# Designing a nanobody against a bacterial GIY-YIG domain-containing protein

Target, a bacterial GIY-YIG domain-containing protein: MVFFVYILQSLKDRSFYVGVSHNPEERLEKHNRPHKGYTGRKQPWVLVYTETFPTKTEALKRENFIKAQKSRVFIENLIKGSSAG

Starting nanobody, numbered sequentially along its chain: EVQLVESGGGLVQPGGSLRLSCAASGFTFSIYAMSWVRQAPGKGLEWIGRIVGIDFEKYNPSLKSLVTISRDNSKNTLYLQMNSLRAEDTATYYCAKVGFFDANDRNELANLKYWGQGTTVTVSS

Here is the predicted structure of the unmutated complex.
């Protein structure tokens, strides 16, 4: 089983959400269903980044690293640099 | 369910320009990344690029100067603008819904879940 660090972008206010899951598409759909809380107030969300890890521990370390940067520009650069070119 | 229908292909002269369209239905278009892919006759698939979120476009480096991808979420439509076309750009062009894109995976094609039927572009020389 592989784990993903994923990043969502809010189409409402362009804010980002960083999470870990084995199924980012399922999580995207859940975040876009009506619900209360942070992600429910900022719908709709778009999946803008995924990064694969062989273990949950490695994915959680990466998630924490990304969040610790506290930097929109850092996240934007991840998204821009996630493929060749 | 998921349907992607490309249009706008045809015959164009070398040096010309063409804009392809992809009409999407059966899913919430605005929240998914979309890609363009092409296949020249007798060749393998070539990833052209993708568009994700707001202002995040990525392109195959060998095609970056020739193409621009855009979308109109209000019309559920993806676009591919091609300029300075050459005979080697003759191909069937497909739009595709991206399932996952992975920062560690250089194979952008492996992450494409649903494909359109394609539209054919012929650049006559």
């Amino acid at each position: 089983m592989v784990f993903f660090v994923y990043i969502l972008q809010s189409l409402k206010d362009r804010s980002f959400y960083v999470g870990v899951s084995h199924n980012p598409e399922e999580r995207l759909e859940k975040h876009n269903r009506p619900h209360k809380g942070y992600t429910g107030r900022k719908q709709p969300w778009v999946l803008v980044y995924t990064e694969t890890f062989p273990t949950k521990t490695e994915a959680l370390k990466r998630e924490n690293f990304i969040k610790a940067q506290k930097s929109r520009v850092f996240i934007e650069n991840l998204i821009k640099g996630s493929s060749a070119g | 369910e998921v349907q992607l229908v490309e249009s706008g292909g045809g015959l164009v002269q070398p040096g010309g320009s063409l804009r392809l369209s992809c009409a999407a239905s059966g899913f919430t278009f605005s929240i998914y990344a979309m890609s363009w892919v092409r296949q020249a006759p007798g060749k393998g698939l070539e990833w052209i690029g993708r568009i994700v979120g707001i202002d995040f476009e990525k392109y195959n480096p060998s095609l970056k100067s020739l193409v621009t991808i855009s979308r109109d979420n209000s019309k559920n439509t993806l676009y591919l603008q091609m300029n300075s076309l050459r005979a080697e750009d003759t191909a069937t062009y497909y739009c595709a819904k991206v399932g996952f894109f992975d920062a560690n995976d250089r194979n952008e094609l492996a992450n494409l879940k649903y494909w359109g039927q394609g539209t054919t572009v012929t650049v006559s020389s």

Every structure here is modelled, and every binding outcome is predicted from it rather than measured.

## 1. What comes of changing the nanobody's isoleucine 31 to asparagine and aspartate 55 to glutamate?

Ile31 in CDR1 rests against target Leu28 and Trp45, while Asp55 in CDR2 forms a salt bridge with target Arg14. The variant ranks lower than the starting design, which remains the reference. No reliable pose emerges, but polar asparagine may suit that hydrophobic patch poorly.

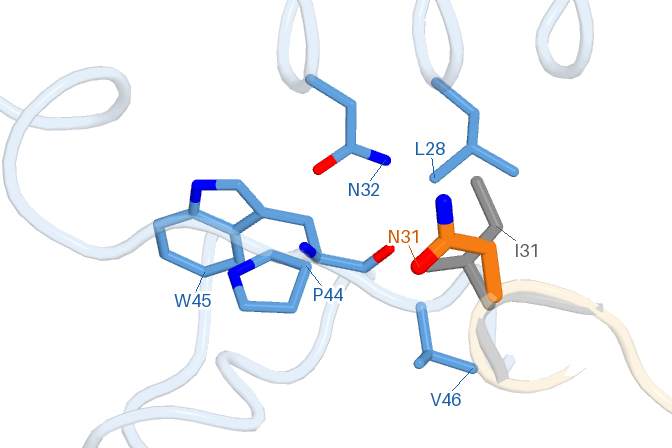
Isoleucine 31 (old, gray) to asparagine (new, orange), overlaid on the earlier pose beside target Leu28 and Trp45 (blue). In every panel, a dashed line is a polar contact in that particular model; some don't hold up in repeat predictions, and the text doesn't count them.

## 2. What about arginine 50 to tyrosine with glycine 53 to aspartate?

In CDR2, Arg50 hydrogen-bonds to target Ser82, and Gly53 grazes target Gln9, Val46 and Val48. Computed binding goes down sharply. The variant's placement is uncertain, though aspartate may crowd a charge against the valines.

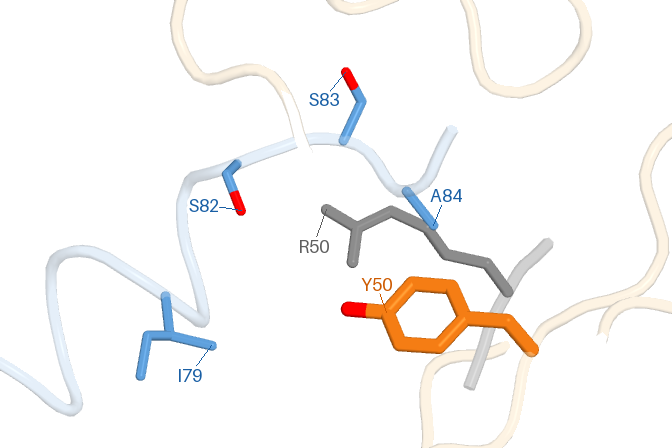
Arginine 50 to tyrosine, near target Ile79 and Ser82.

## 3. How do isoleucine 54 to glycine, aspartate 55 to glycine and phenylalanine 100 to tyrosine fare?

Ile54 lies against target Gln9, Leu11 and Arg14, Asp55 pairs with that arginine, and Phe100 in CDR3 touches target Pro24. This step underperforms in silico. It yields no dependable structure, but adjacent glycines give up side-chain contacts and may loosen CDR2.

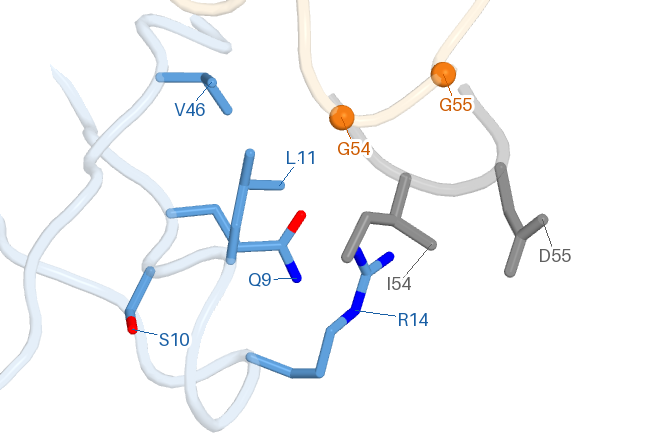
Isoleucine 54 and aspartate 55 to glycine, near target Gln9, Leu11 and Arg14.

## 4. What follows from serine 30 to arginine and valine 52 to asparagine?

Ser30 brushes target Leu11 and Val46, and Val52 sits against target Val48. The ranking stays about level, and the reference stands. Arg30 reaches target Pro44 and Asn52 hydrogen-bonds to the backbone of target Gly85, perhaps offsetting hydrogen bonds lost at target Ser82 and Gln9.

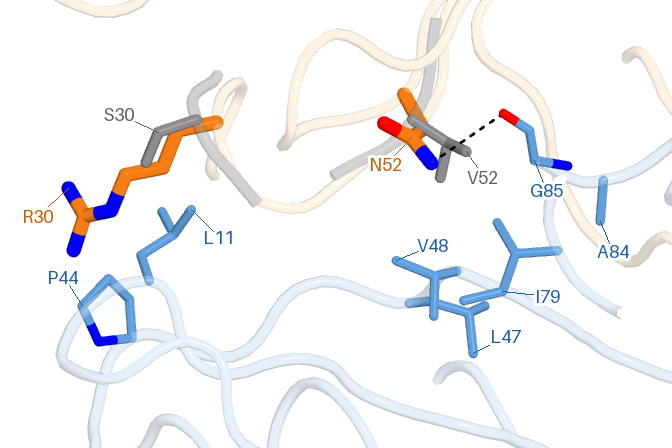
Valine 52 to asparagine and serine 30 to arginine, with target Pro44, Val48 and Gly85.

## 5. What about isoleucine 31 to valine, valine 52 to isoleucine and asparagine 111 to tyrosine?

Ile31 meets target Leu28 and Trp45, Val52 meets target Val48, and Asn111 has no lasting partner. Computed binding is essentially unchanged, so nothing is kept. Val31 touches target Trp45 and Val46, Ile52 retains target Val48, and Tyr111 stays unengaged. Similar hydrophobic residues seem tolerated at 31 and 52.

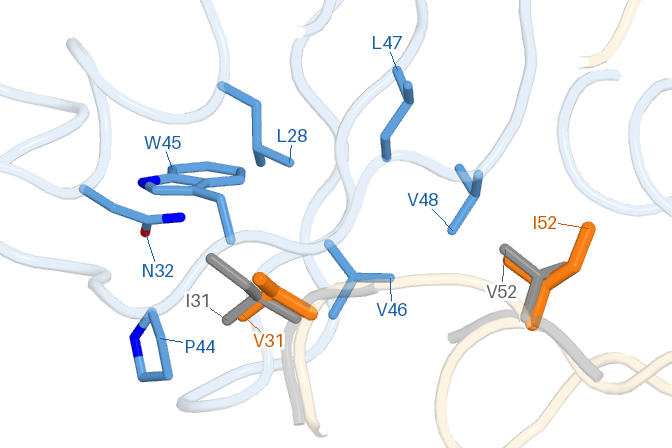
Isoleucine 31 to valine and valine 52 to isoleucine, with target Trp45, Val46 and Val48.

## 6. How does serine 30 to isoleucine combine with valine 52 to aspartate?

Ser30 only skims target Leu11 and Val46, whereas Val52 leans on target Val48. The pair is expected to reduce affinity. The pose is unresolved, but since asparagine was tolerated at 52, aspartate's charge is a plausible cause.

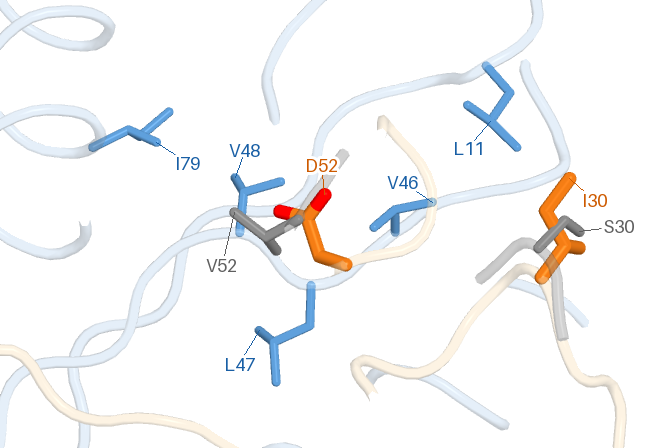
Valine 52 to aspartate and serine 30 to isoleucine, with target Leu11, Val46 and Val48.

## 7. What do aspartate 55 to glutamate, phenylalanine 56 to aspartate and aspartate 102 to glutamine do?

Asp55 pairs with target Arg14, Phe56 nestles among target Phe16, Glu76, Ile79 and Lys80, and Asp102 hydrogen-bonds to target Thr52. The design ranks lower. Its contacts cannot be assigned, though trading a ring for an acid near target Glu76 could be costly.

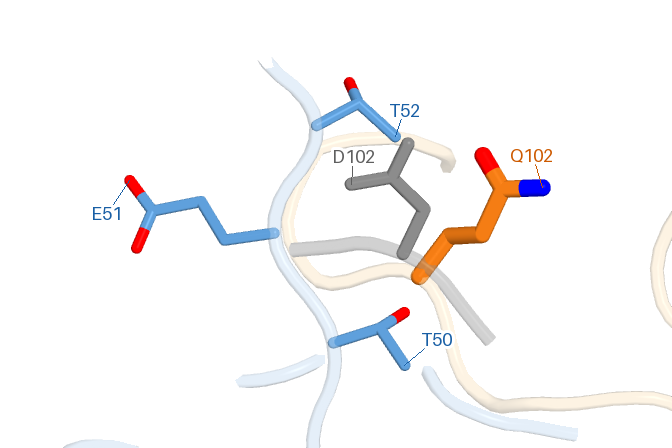
Aspartate 102 to glutamine, beside target Thr50, Glu51 and Thr52.

## 8. What comes of phenylalanine 100 to proline and asparagine 104 to arginine?

In CDR3, Phe100 touches target Pro24, and Asn104 hydrogen-bonds to the backbone of target Thr52. The variant far outperforms the reference in silico and replaces it.

Pro100 fits against target Phe4, Pro24 and Glu25. Arg104 keeps the backbone bond and lies along target Glu51 and Phe53, despite the like charge of target Arg62 nearby. Binder Ile31 also gains a backbone hydrogen bond with target Leu47. Proline may stiffen the loop while arginine widens its contact, but neither is tested alone.

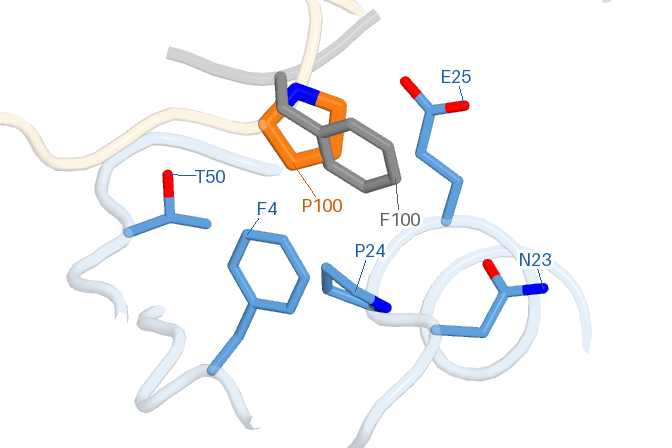
Phenylalanine 100 to proline, with target Phe4, Pro24 and Glu25.

## 9. How do isoleucine 54 to alanine, lysine 58 to histidine and lysine 113 to aspartate fare?

Ile54 contacts target Gln9, Leu11 and Arg14, Lys58 grazes target Lys80 through Ser82, and Lys113 now lacks a stable partner. The step is predicted to improve binding and becomes the reference.

Ala54 keeps a backbone hydrogen bond to target Gln9, which binder Asp55 now also engages. His58 hydrogen-bonds to target Ser82 and the Ile79 backbone while resting on target Lys80 and Ser83. These gains may outweigh placing Asp113 near the target's acidic Glu25.

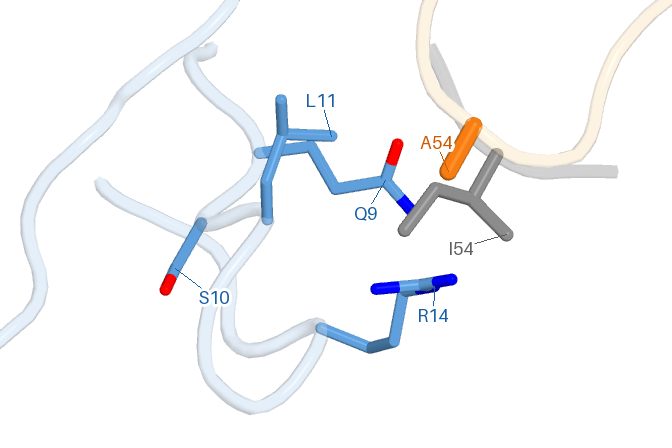
Isoleucine 54 to alanine, with target Gln9, Leu11 and Arg14.

## 10. What about lysine 97 to arginine, phenylalanine 101 to serine and alanine 103 to glutamate?

Lys97 forms a salt bridge with target Glu25, and the backbones of Phe101 and Ala103 hydrogen-bond to target Thr50. Computed binding falls steeply. No trustworthy pose results; glutamate may be too large where CDR3 hugs the target strand.

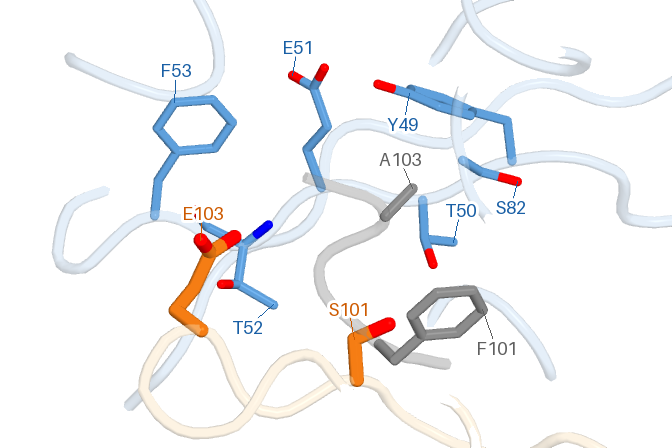
Alanine 103 to glutamate and phenylalanine 101 to serine, overlaid on the earlier pose by target Tyr49 and Thr50.

## 11. What follows from aspartate 55 to glutamine, alanine 103 to valine and arginine 106 to phenylalanine?

Asp55 engages target Gln9 and Arg14, Ala103 tucks against target Tyr49 and Ser82, and Arg106 contacts target Ala84 and Gly85. The variant ranks far lower. With its placement unclear, a lost salt bridge and crowding at 103 are only possibilities.

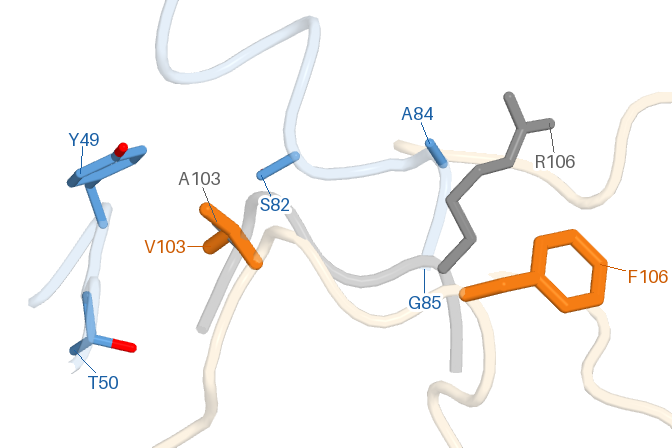
Alanine 103 to valine and arginine 106 to phenylalanine, with target Tyr49, Ser82 and Gly85.

## 12. What do histidine 58 to lysine, arginine 104 to aspartate and arginine 106 to proline do?

His58 hydrogen-bonds to target Ile79 and Ser82, Arg104 lines target Glu51 through Phe53, and Arg106 meets target Ala84 and Gly85. These substitutions are predicted to impair binding severely. The geometry is uncertain, but target Glu51 might repel Asp104, and proline might distort CDR3.

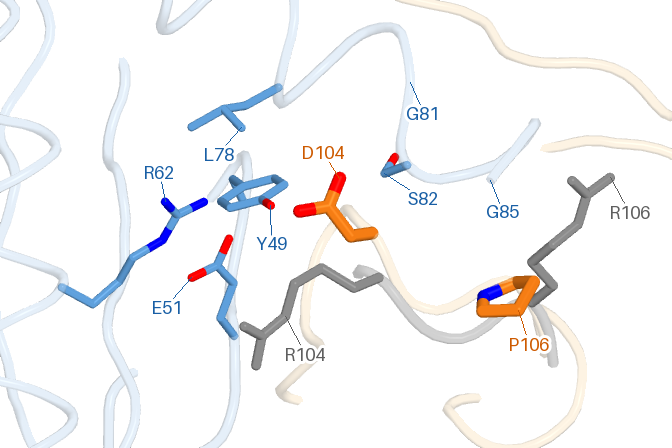
Arginine 104 to aspartate and arginine 106 to proline, overlaid on the earlier pose by target Glu51, Arg62 and Gly85.

## 13. How does histidine 58 to lysine combine with aspartate 102 to serine?

His58 holds the target helix around Ile79 and Ser82, while Asp102 hydrogen-bonds to the backbone and side chain of target Thr52. The design underperforms badly in silico. Lys58 merely brushes target Lys80, and Ser102 touches target Thr52 without bonding. The missing hydrogen bonds probably outweigh Arg104's new salt bridge with target Glu51.

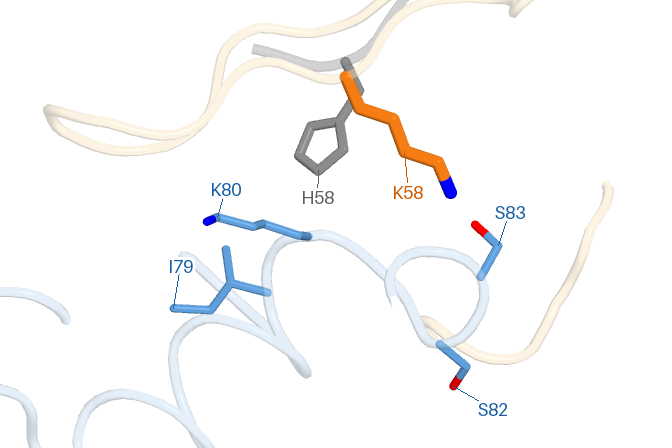
Histidine 58 to lysine, with target Ile79, Lys80 and Ser82.

## 14. What comes of tyrosine 32 to lysine and valine 52 to tyrosine?

Tyr32 lies on target Glu25 and Leu28 and hydrogen-bonds to target Glu29, while Val52 touches target Val48. Expected affinity drops greatly. No convincing pose forms; lysine may not replace the ring's packing, and tyrosine may overfill position 52.

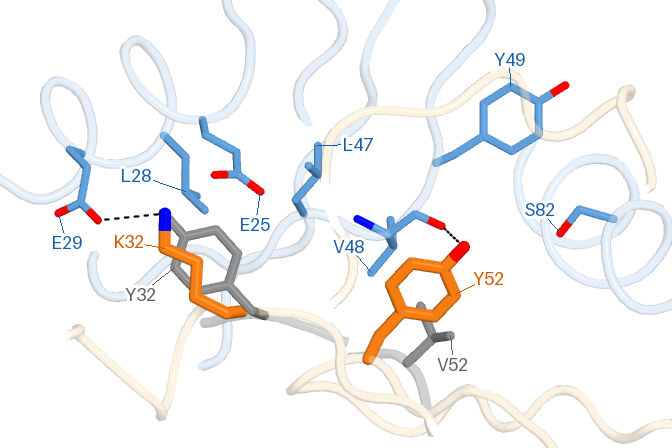
Tyrosine 32 to lysine and valine 52 to tyrosine, with target Leu28, Glu29 and Val48.

## 15. What about histidine 58 to lysine with arginine 104 to asparagine?

His58 bonds to target Ile79 and Ser82, and Arg104 runs along target Glu51 through Phe53. Restoring these starting residues ranks far lower. Both make only glancing contact, and binder Ile31 loses its backbone bond to target Leu47. This suggests that His58, Arg104 or both matter considerably.

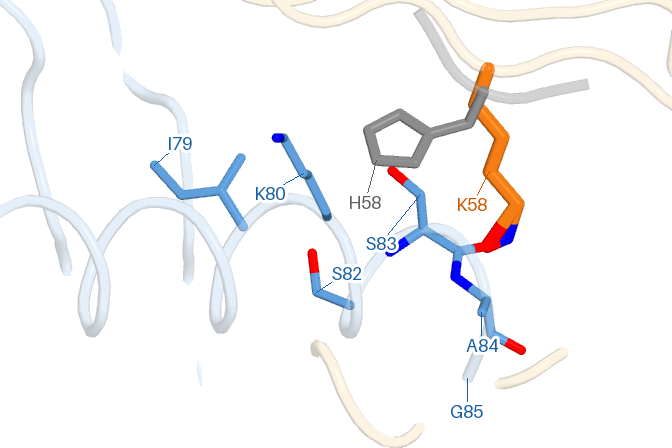
Histidine 58 to lysine, with target Ser82, Ala84 and Gly85.

## 16. How do phenylalanine 56 to tyrosine and asparagine 111 to glycine fare?

Phe56 rests on target Ile79 and Lys80, and Asn111 has no persistent contact. Computed binding goes up, and both substitutions enter the reference. Tyr56 touches the same residues and Gly111 remains unengaged, so the contacts do not explain the gain.

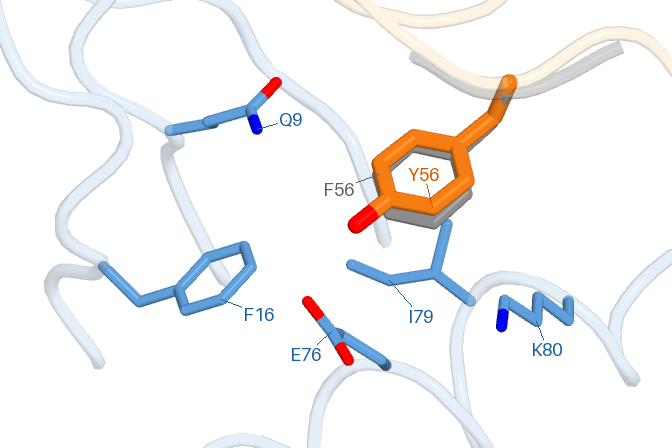
Phenylalanine 56 to tyrosine, with target Glu76, Ile79 and Lys80.

## 17. What follows from aspartate 102 to glutamate and arginine 106 to tyrosine?

Asp102 sits against target Glu51 and Thr52, hydrogen-bonding to the latter, and Arg106 touches target Gly85. The step is expected to reduce affinity sharply. Glu102 keeps the hydrogen bonds but loses the close packing, and Tyr106 only skims target Gly81 and Ser83. A looser fit at either site could be responsible.

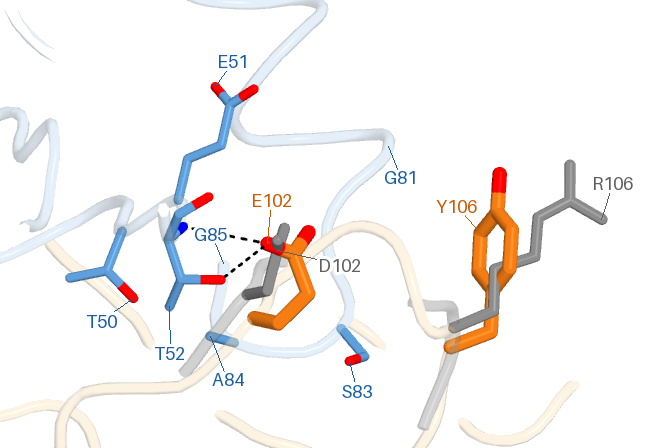
Aspartate 102 to glutamate and arginine 106 to tyrosine, with target Thr52, Ser83 and Gly85.

## 18. What do tyrosine 56 to arginine, phenylalanine 101 to arginine and aspartate 102 to serine do?

Tyr56 leans on target Ile79 and Lys80, Phe101's backbone bonds to target Thr50, and Asp102 grips target Thr52. The variant ranks far below the reference.

Arg56 gains a salt bridge with target Glu76 but approaches the positive target Arg14, and Arg101 adds hydrogen bonds to target Ser83. Ser102 loses the bond to the target backbone, and binder Ile31 loses target Trp45 and Leu47. Repulsion and lost contacts plausibly outweigh the additions.

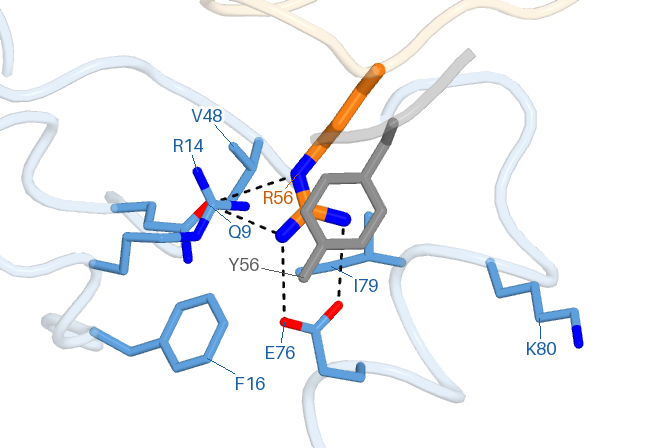
Tyrosine 56 to arginine, with target Arg14, Glu76 and Ile79.

## What does this target want from a binder?

The best design carries the substitutions from steps 8, 9 and 16 and ranks far above the start: EVQLVESGGGLVQPGGSLRLSCAASGFTFSIYAMSWVRQAPGKGLEWIGRIVGADYEHYNPSLKSLVTISRDNSKNTLYLQMNSLRAEDTATYYCAKVGPFDARDRNELAGLDYWGQGTTVTVSS

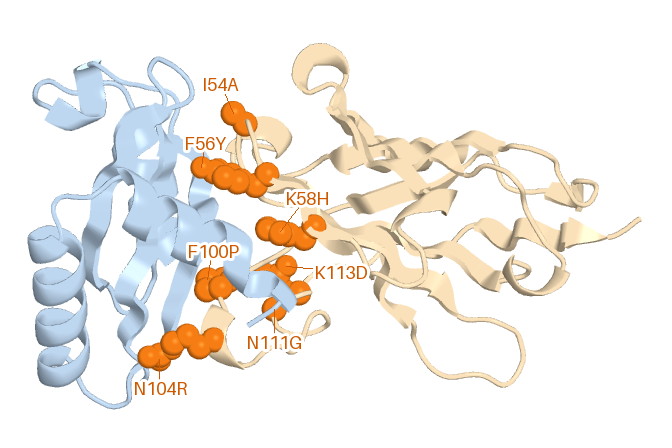
The final complex, with the target pale blue, the binder pale orange and side chains that differ from the start as orange spheres.

The predictions favor a CDR3 fitted closely to the target strand from Tyr49 to Phe53, with a short acid at 102, a small residue at 103 and arginine at 104, preceded by proline at 100. In CDR2 they favor aspartate at 55 facing target Arg14, plus an aromatic ring at 56 and histidine at 58 against the helix around target Ile79. A hydrophobic residue at 31, Tyr32 and Lys97 cover the region around target Glu25, Leu28 and Trp45.

Because substitutions always came in groups, each preference is an inference. The predictions disfavor charge or a large ring at binder position 52, added bulk at 103, charged residues at 56, a return to lysine at 58, and replacement of Asp55, Asp102 or Arg106.